Minibinder design against a cytochrome c domain-containing protein

The target is a cytochrome c domain-containing protein from unclassified Opitutaceae.

Target sequence: MKVSSSLLLASAGLLCLSSVSFADQAQEKAKENWTKMCARCHAADGTGNTKVGKKLNVKDYTSADAQAKMTDDEMLKSVLEGVKDDNGKEKMQPYKEKLTEAEAKDLVALIRSMKK

Starting binder sequence: SEKEELLRAIKEQVKEMVKEEGIDDEEELAEIVIDFIFVFMGEDYKEKAKEEAKRIIKEIIKELN

Backbone model:
């Protein structure tokens, strides 16, 4: 039974596949996170054209003017720390316990891509 | 009790939307209630959200009659 050496050769092939798909995996994960956590309020396209989004007055991320008014750091902080209204009540829940900082940065990049 | 207060606030919000927008489709109403529950109570509440939405919708229909 001579199977040990064959298994070592197979692992080299897995490393190649990992490097080829790295950027695609990050983008797909950002889209999944958007769908699970954000789209119910912000819509899939980022317009905020949902019943909840209109009620909460969320921004239209397809607007170049709206995106120009926000820095990446402000957007990242909003995702991780949440947003409160003028009365101190939560407008958007914080996601720092559900997302890593890298995943939140990937969401910011996804949001930037929604600009028309 | 905090959860119940939040669910009661969601019910009143949706009831107001029904009156203002004339929403009469129960599937649309259920999606709206579930979306509010998800936004304020989180994704982890997903399975309970269906049951809570059914209860909230029944209460809204009863109260608007």
């Amino acid at each position: 039974m001579k199977v040990s050496s064959s298994l070592l050769l197979a692992s080299a092939g897995l490393l190649c596949l990992s490097s080829v798909s790295f950027a695609d995996q990050a983008q797909e994960k950002a889209k999944e996170n958007w769908t699970k956590m954000c789209a119910r309020c912000h819509a899939a396209d980022g317009t905020g054209n949902t019943k909840v989004g209109k009620k909460l007055n969320v921004k239209d991320y397809t607007s170049a003017d709206a995106q120009a008014k926000m820095t990446d750091d402000e957007m990242l902080k909003s995702v991780l720390e949440g947003v409160k209204d003028d009365n101190g009540k939560e407008k958007m829940q914080p996601y720092k316990e559900k997302l890593t900082e890298a995943e939140a940065k990937d969401l910011v990049a996804l949001i930037r891509s929604m600009k028309k | 009790s905090e959860k119940e207060e939040l669910l009661r606030a969601i019910k009143e919000q949706v009831k107001e939307m029904v009156k203002e927008e004339g929403i009469d489709d129960e599937e649309e109403l259920a999606e709206i209630v579930i979306d509010f529950i998800f936004v304020f109570m989180g994704e982890d509440y997903k399975e309970k959200a269906k049951e809570e939405a059914k209860r909230i919708i029944k209460e809204i229909i009863k109260e608007l009659n």

All structures and binding effects here are computed by a model rather than measured.

The first variant changes valine 39 to lysine in the binder's second helix. The starting design has no reliable pose, so Val39 has no contacts to report. Following this change, the binder is predicted to bind less tightly. It still finds no dependable pose, leaving the cause unclear, and the starting design remains the current lead.

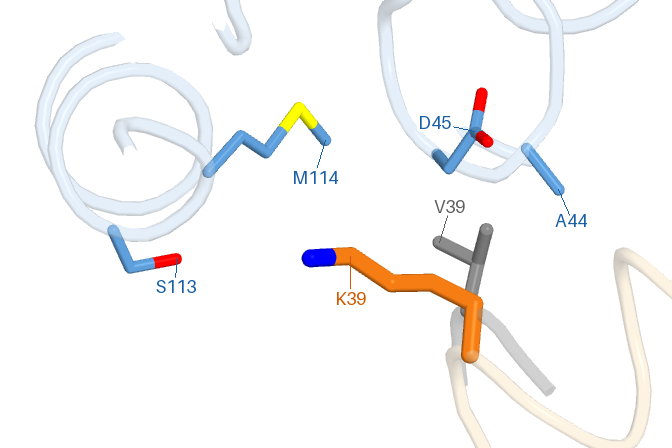
Valine 39 to lysine near target Ala44 and Asp45, with the old binder overlaid on the new pose, the old side chain gray, the new one orange and target residues blue. Each close-up shows one of several predicted models, with close polar atoms joined by dashes; the description keeps to bonds found in a majority of the models.

The next variant changes phenylalanine 38 to leucine and phenylalanine 40 to leucine, both in the second helix and without established contacts. The modelled interaction gains strength, and this becomes the current lead. A pose emerges, with Leu38 against target Arg40 and Leu40 against target Lys91. Smaller side chains may let the helix settle closer, though neither change can be credited alone.

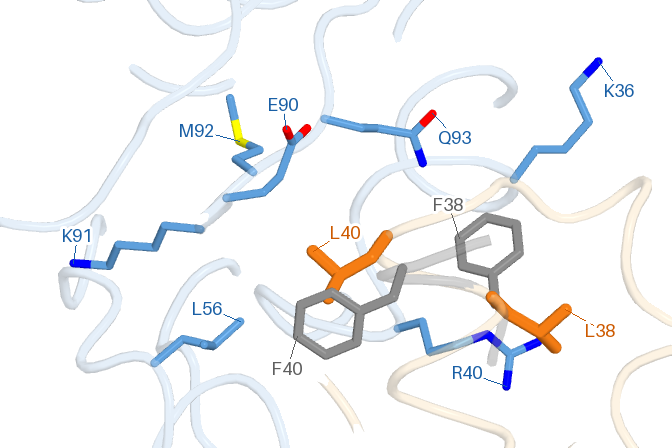
Phenylalanine 38 to leucine and phenylalanine 40 to leucine, with target Arg40 and Lys91.

Phenylalanine 36 to leucine is paired with glutamate 43 to lysine. Binder Phe36 rests on the target's helical residues Val52, Lys55 and Leu56, while Glu43, in the third helix, forms a salt bridge with target Arg40. With these changes, the binder likely ranks below the current lead. The pose becomes uncertain, and either reduced packing or a positive charge facing Arg40 could contribute.

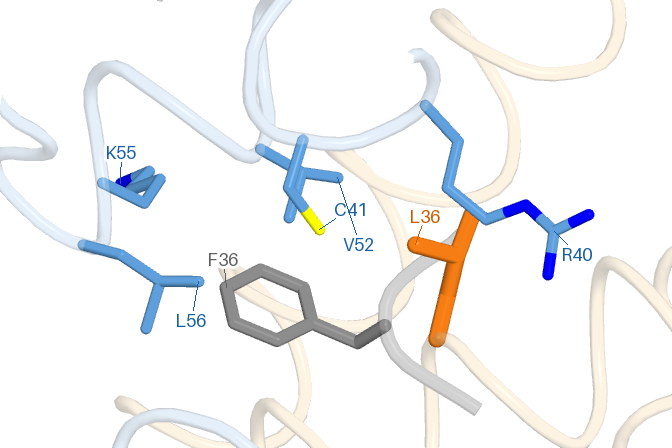
Phenylalanine 36 to leucine, with target Val52, Lys55 and Leu56.

Phenylalanine 36 to leucine alone tests the contact with target Val52, Lys55 and Leu56. This binder is expected to bind less tightly than the current lead, and it has no reliable pose. Leucine is also hydrophobic, so the patch probably needs the ring's size or flat shape.

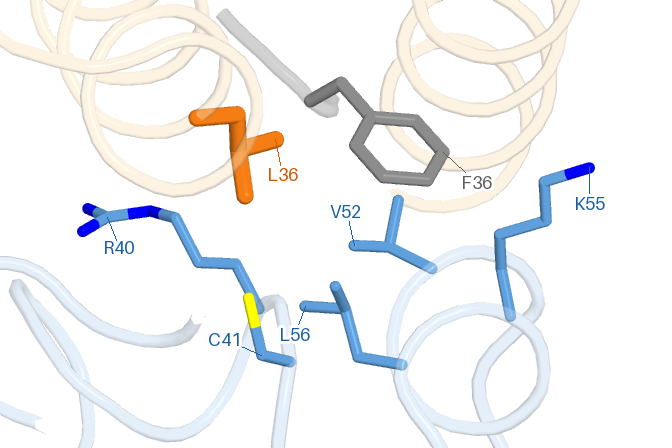
Phenylalanine 36 to leucine on its own, beside target Val52, Lys55 and Leu56.

Isoleucine 32 to glutamate comes with methionine 41 to aspartate. In the second helix, Ile32 lies against target Lys51 and Met41 grazes target Gln93. The predicted interaction loses much of its strength, and no clear pose remains. Trading hydrophobic side chains for charges may disturb packing, but their effects cannot be separated.

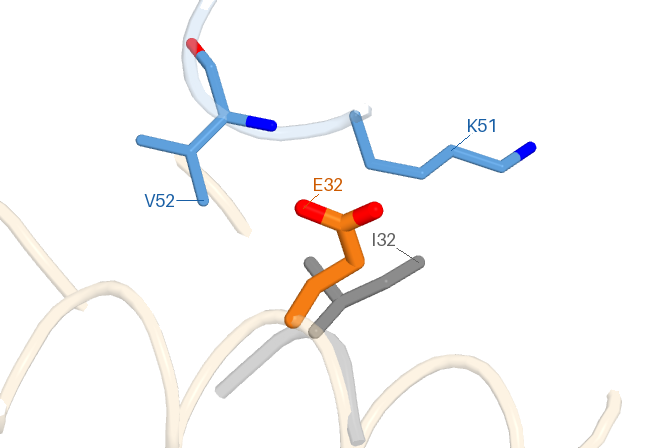
Isoleucine 32 to glutamate, overlaid on the earlier pose, near target Lys51 and Val52.

Phenylalanine 36 to tyrosine adds a hydroxyl to the ring that meets target Val52, Lys55 and Leu56. With this change, the binder likely ranks far below the current lead. The model cannot place it reliably, which suggests that the patch has no room or polar partner for the hydroxyl.

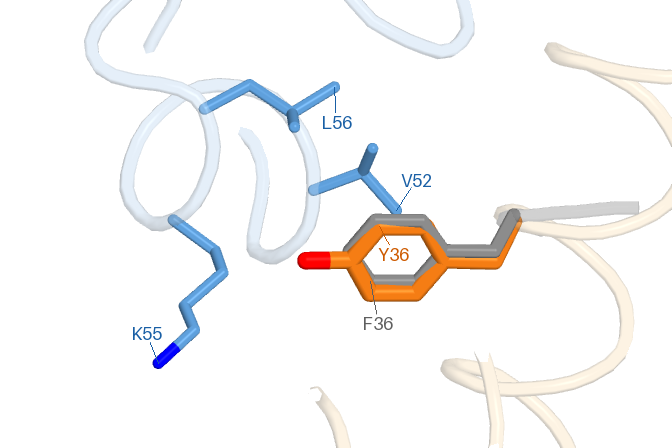
Phenylalanine 36 to tyrosine, with target Val52, Lys55 and Leu56.

Aspartate 35 to glutamate is combined with leucine 38 to glutamate. Both original residues lie against target Arg40, and Asp35 also forms a salt bridge with it. The binder is predicted to bind less tightly, and its pose is unresolved. Nearby negative charge is apparently not enough, so side-chain length or hydrophobic contact may matter too.

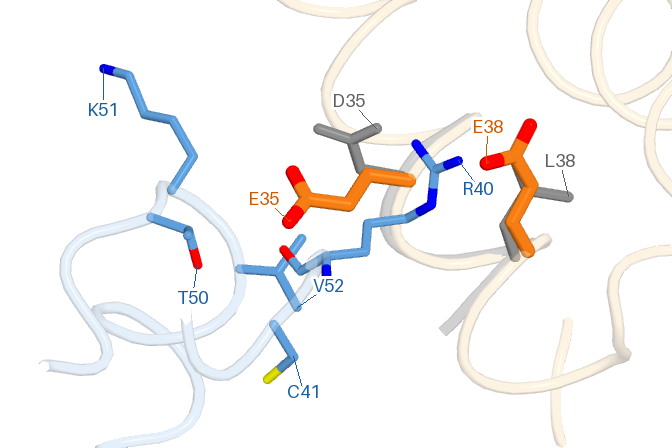
Aspartate 35 to glutamate and leucine 38 to glutamate, overlaid on the earlier pose, near target Arg40 and Val52.

Aspartate 35 to valine replaces the acid paired with target Arg40 by a branched, nonpolar side chain. The modelled interaction loses strength against the current lead. No dependable pose is found, plausibly because valine cannot make the salt bridge.

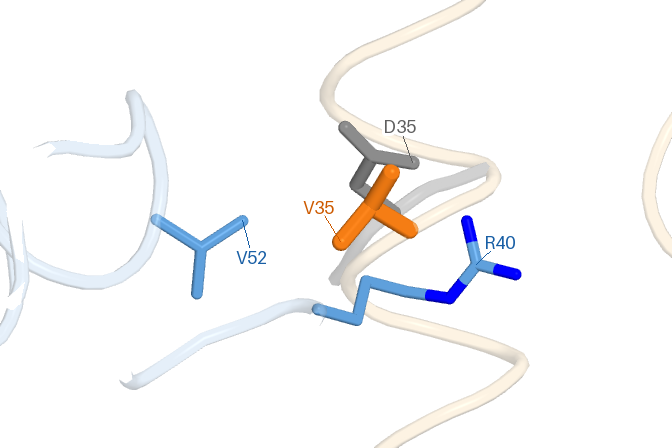
Aspartate 35 to valine, overlaid on the earlier pose, with target Arg40 and Val52.

Leucine 38 to tryptophan enlarges a side chain that rests on target Arg40. The binder likely ranks below the current lead, and its placement is uncertain. Since the starting design, with phenylalanine here, also lacks a pose, bulky rings may fit poorly.

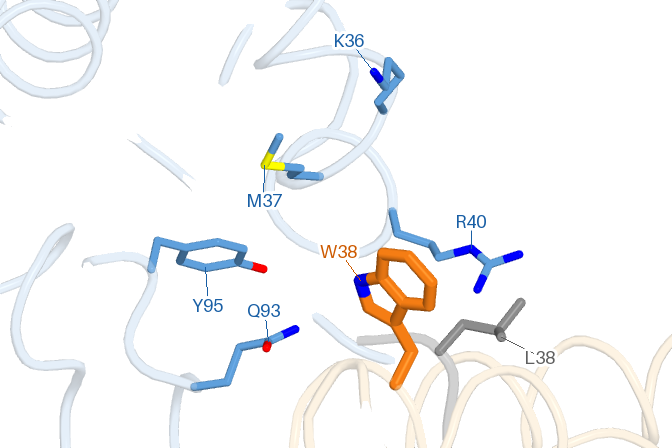
Leucine 38 to tryptophan, with target Lys36, Arg40 and Gln93.

Leucine 6 to isoleucine accompanies leucine 38 to methionine. Leu6, in the first helix, only brushes target Glu90, while Leu38 contacts target Arg40. The binder is expected to bind less tightly and has no clear pose. Both changes are conservative, and the contacts do not show which is responsible.

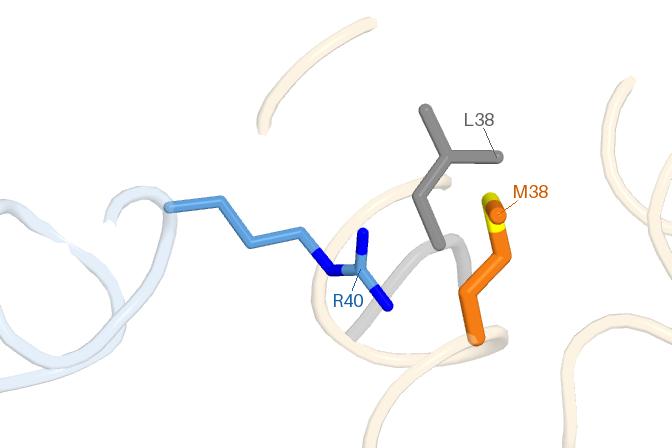
Leucine 38 to methionine, beside target Arg40.

Glutamate 21 to leucine is paired with phenylalanine 36 to serine. Glu21, in the first helix, skims target Lys51, and Phe36 covers target Val52, Lys55 and Leu56. The computed interaction is far weaker than that of the current lead, with no reliable pose. Losing the ring is a plausible cause, although the pairing leaves this open.

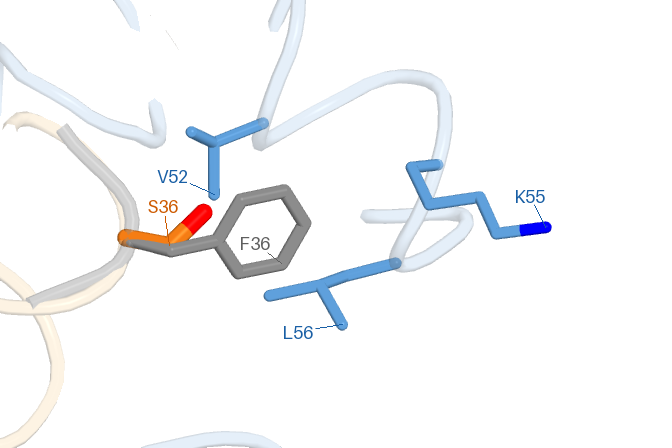
Phenylalanine 36 to serine, overlaid on the earlier pose, with target Val52, Lys55 and Leu56.

Glutamate 28 to alanine removes the second-helix acid that forms a salt bridge with target Lys51. The binder likely ranks far below the current lead. Its pose is lost, suggesting that this charge pair helps anchor the helix.

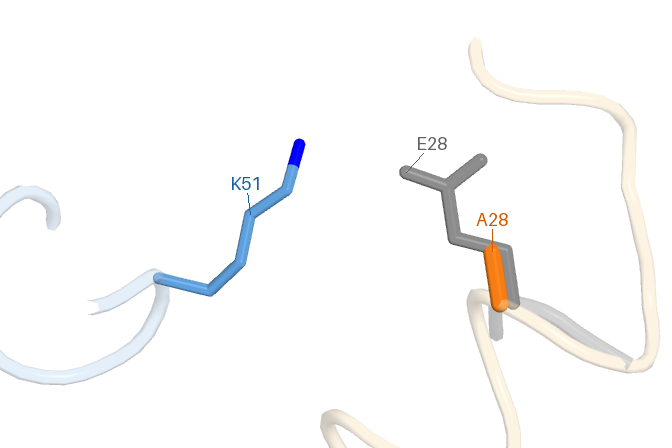
Glutamate 28 to alanine, overlaid on the earlier pose, with target Lys51.

Phenylalanine 36 to serine alone puts a small polar group in place of the ring on target Val52, Lys55 and Leu56. The binder is predicted to bind far less tightly, again without a dependable pose. This change is damaging even with Glu21 intact, probably because serine leaves the hydrophobic patch uncovered.

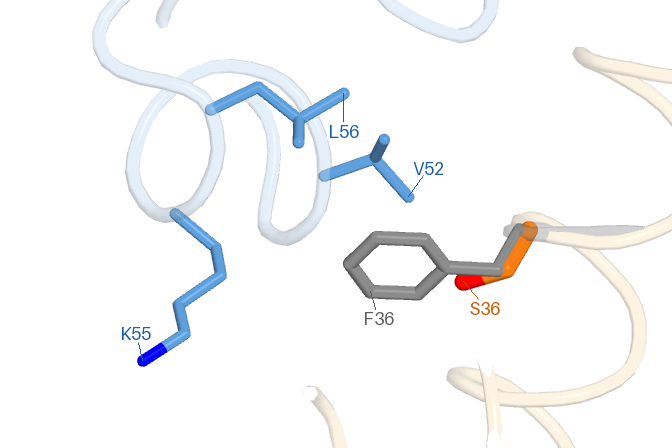
Phenylalanine 36 to serine on its own, overlaid on the earlier pose, near target Val52, Lys55 and Leu56.

Glutamine 13 to tyrosine alters a first-helix residue that makes only glancing contact with target Lys55 and Leu56. The modelled interaction gains greatly in strength, and this variant becomes the current lead. Tyr13 packs against target Lys55, Leu56 and Lys89, and forms hydrogen bonds to Asp85 and the backbone of Glu90. Binder Ala9 now meets target Lys89 and Leu40 meets target Glu90, while Asp35 stops packing against target Arg40 but keeps its salt bridge. Tyrosine seems to link the target's helix and loop, with a ring to fill the gap and a hydroxyl to reach polar partners.

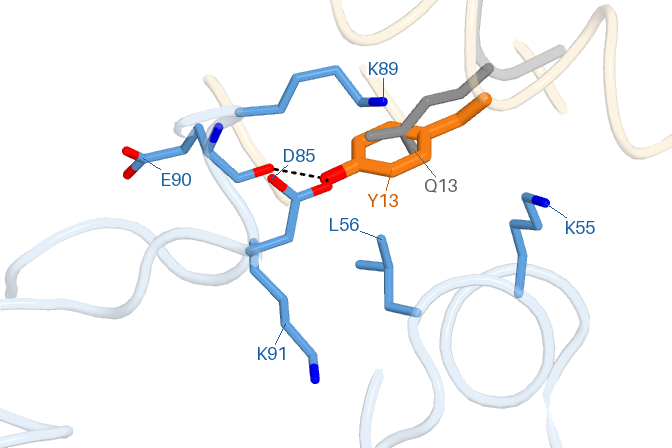
Glutamine 13 to tyrosine, with target Lys55, Leu56, Asp85, Lys89 and Glu90.

Aspartate 35 to leucine, made on the Tyr13 design, removes the charge paired with target Arg40. The binder likely ranks far below the current lead. Leu35 lies against target Arg40 and Val52, but this nonpolar contact appears a poor substitute for the salt bridge.

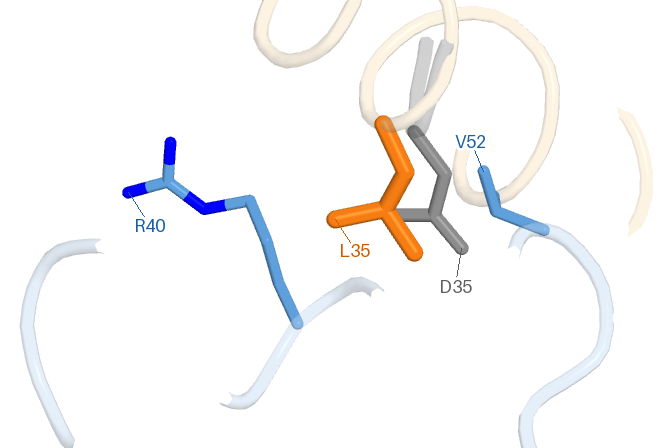
Aspartate 35 to leucine, with target Arg40 and Val52.

Tyrosine 13 to tryptophan replaces the side chain linking target Lys55 and Leu56 to Asp85, Lys89 and Glu90. The binder is expected to bind far less tightly. Trp13 keeps the helix contacts but loses those to the loop, including the hydrogen bonds. Binder Leu6, Ala9 and Glu16 lose packing, and Glu2 comes near the like-charged target Glu90, although Met17 and Glu21 gain contacts with target Lys51. The larger ring, lacking a hydroxyl, probably shifts the first helix.

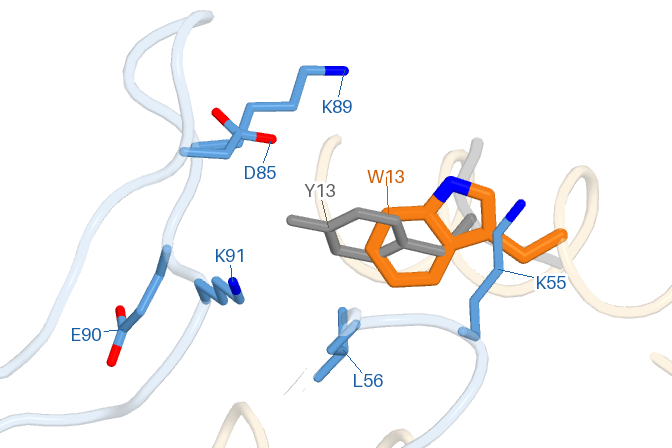
Tyrosine 13 to tryptophan, with target Lys55, Leu56, Asp85, Lys89 and Glu90.

Aspartate 35 to threonine swaps the salt-bridge partner of target Arg40 for a neutral polar residue. The predicted interaction loses much of its strength. Thr35 touches target Arg40 and Val52, and binder Met17 and Glu21 gain contacts with target Lys51. However, Tyr13 loses its hydrogen bond to target Asp85, and Val39 leaves target Val52. As with valine and leucine, the missing charge is the likely problem.

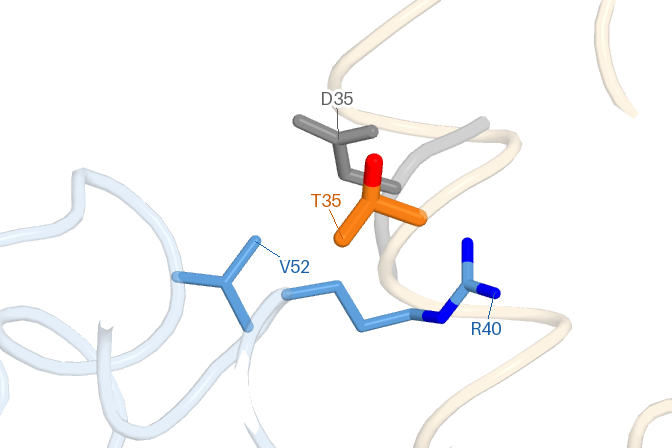
Aspartate 35 to threonine, with target Arg40 and Val52.

Leucine 6 to arginine changes a residue that rests on target Glu90 in the current lead. With this change, the binder likely ranks higher, and it becomes the current lead. Arg6 keeps the packing and adds a salt bridge to Glu90, which seems to outweigh the loss of binder Leu40's contact with that residue.

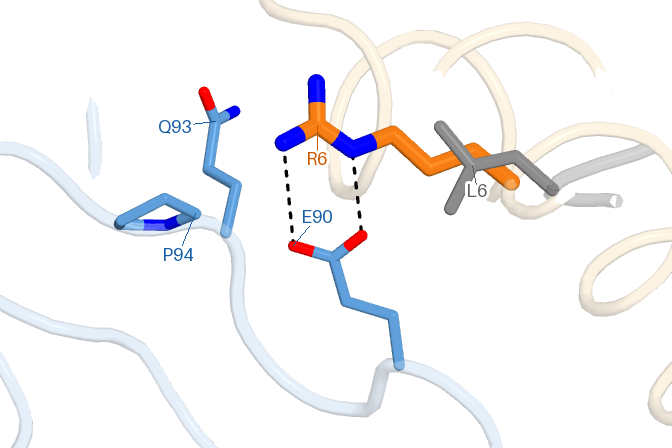
Leucine 6 to arginine, with target Glu90, Gln93 and Pro94.

This variant is the best overall, carrying Arg6, Tyr13, Leu38 and Leu40. It has a confidently modelled interface and is predicted to bind far better than the starting design.

Final binder sequence: SEKEERLRAIKEYVKEMVKEEGIDDEEELAEIVIDFILVLMGEDYKEKAKEEAKRIIKEIIKELN

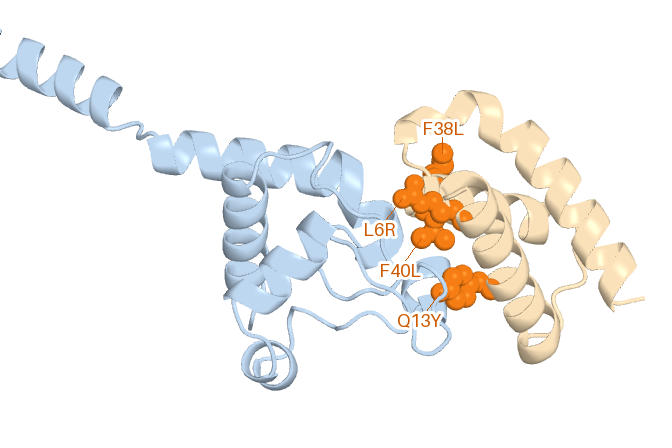
The final complex, with the target pale blue, the binder pale orange and side chains that differ from the start as orange spheres.

The predictions favor a binder that covers the target's small hydrophobic patch and matches the charges around it. Binder position 36 calls for phenylalanine on target Val52, Lys55 and Leu56, where leucine, tyrosine and serine all fall short. Position 13 calls for tyrosine, whose packing and hydrogen bonds to the target's Asp85 to Glu90 loop are not matched by glutamine or tryptophan. Leucines at 38 and 40 are favored as a pair, with bulky rings best avoided at 38.

The modelled charge pairs favor aspartate at binder position 35 for target Arg40, glutamate at 28 for target Lys51 and arginine at 6 for target Glu90. Neutral replacements at 28 and 35 are predicted to weaken binding, even when those at 35 make new contacts. Binder Glu16, Glu20 and Glu43 also pair with the target's positive side chains, and Val39 meets target Arg40, Cys41, Val52 and Gln93, though none is tested alone in this pose. Simply adding acids is not favored, as both variants that trade hydrophobic interface residues for them rank lower.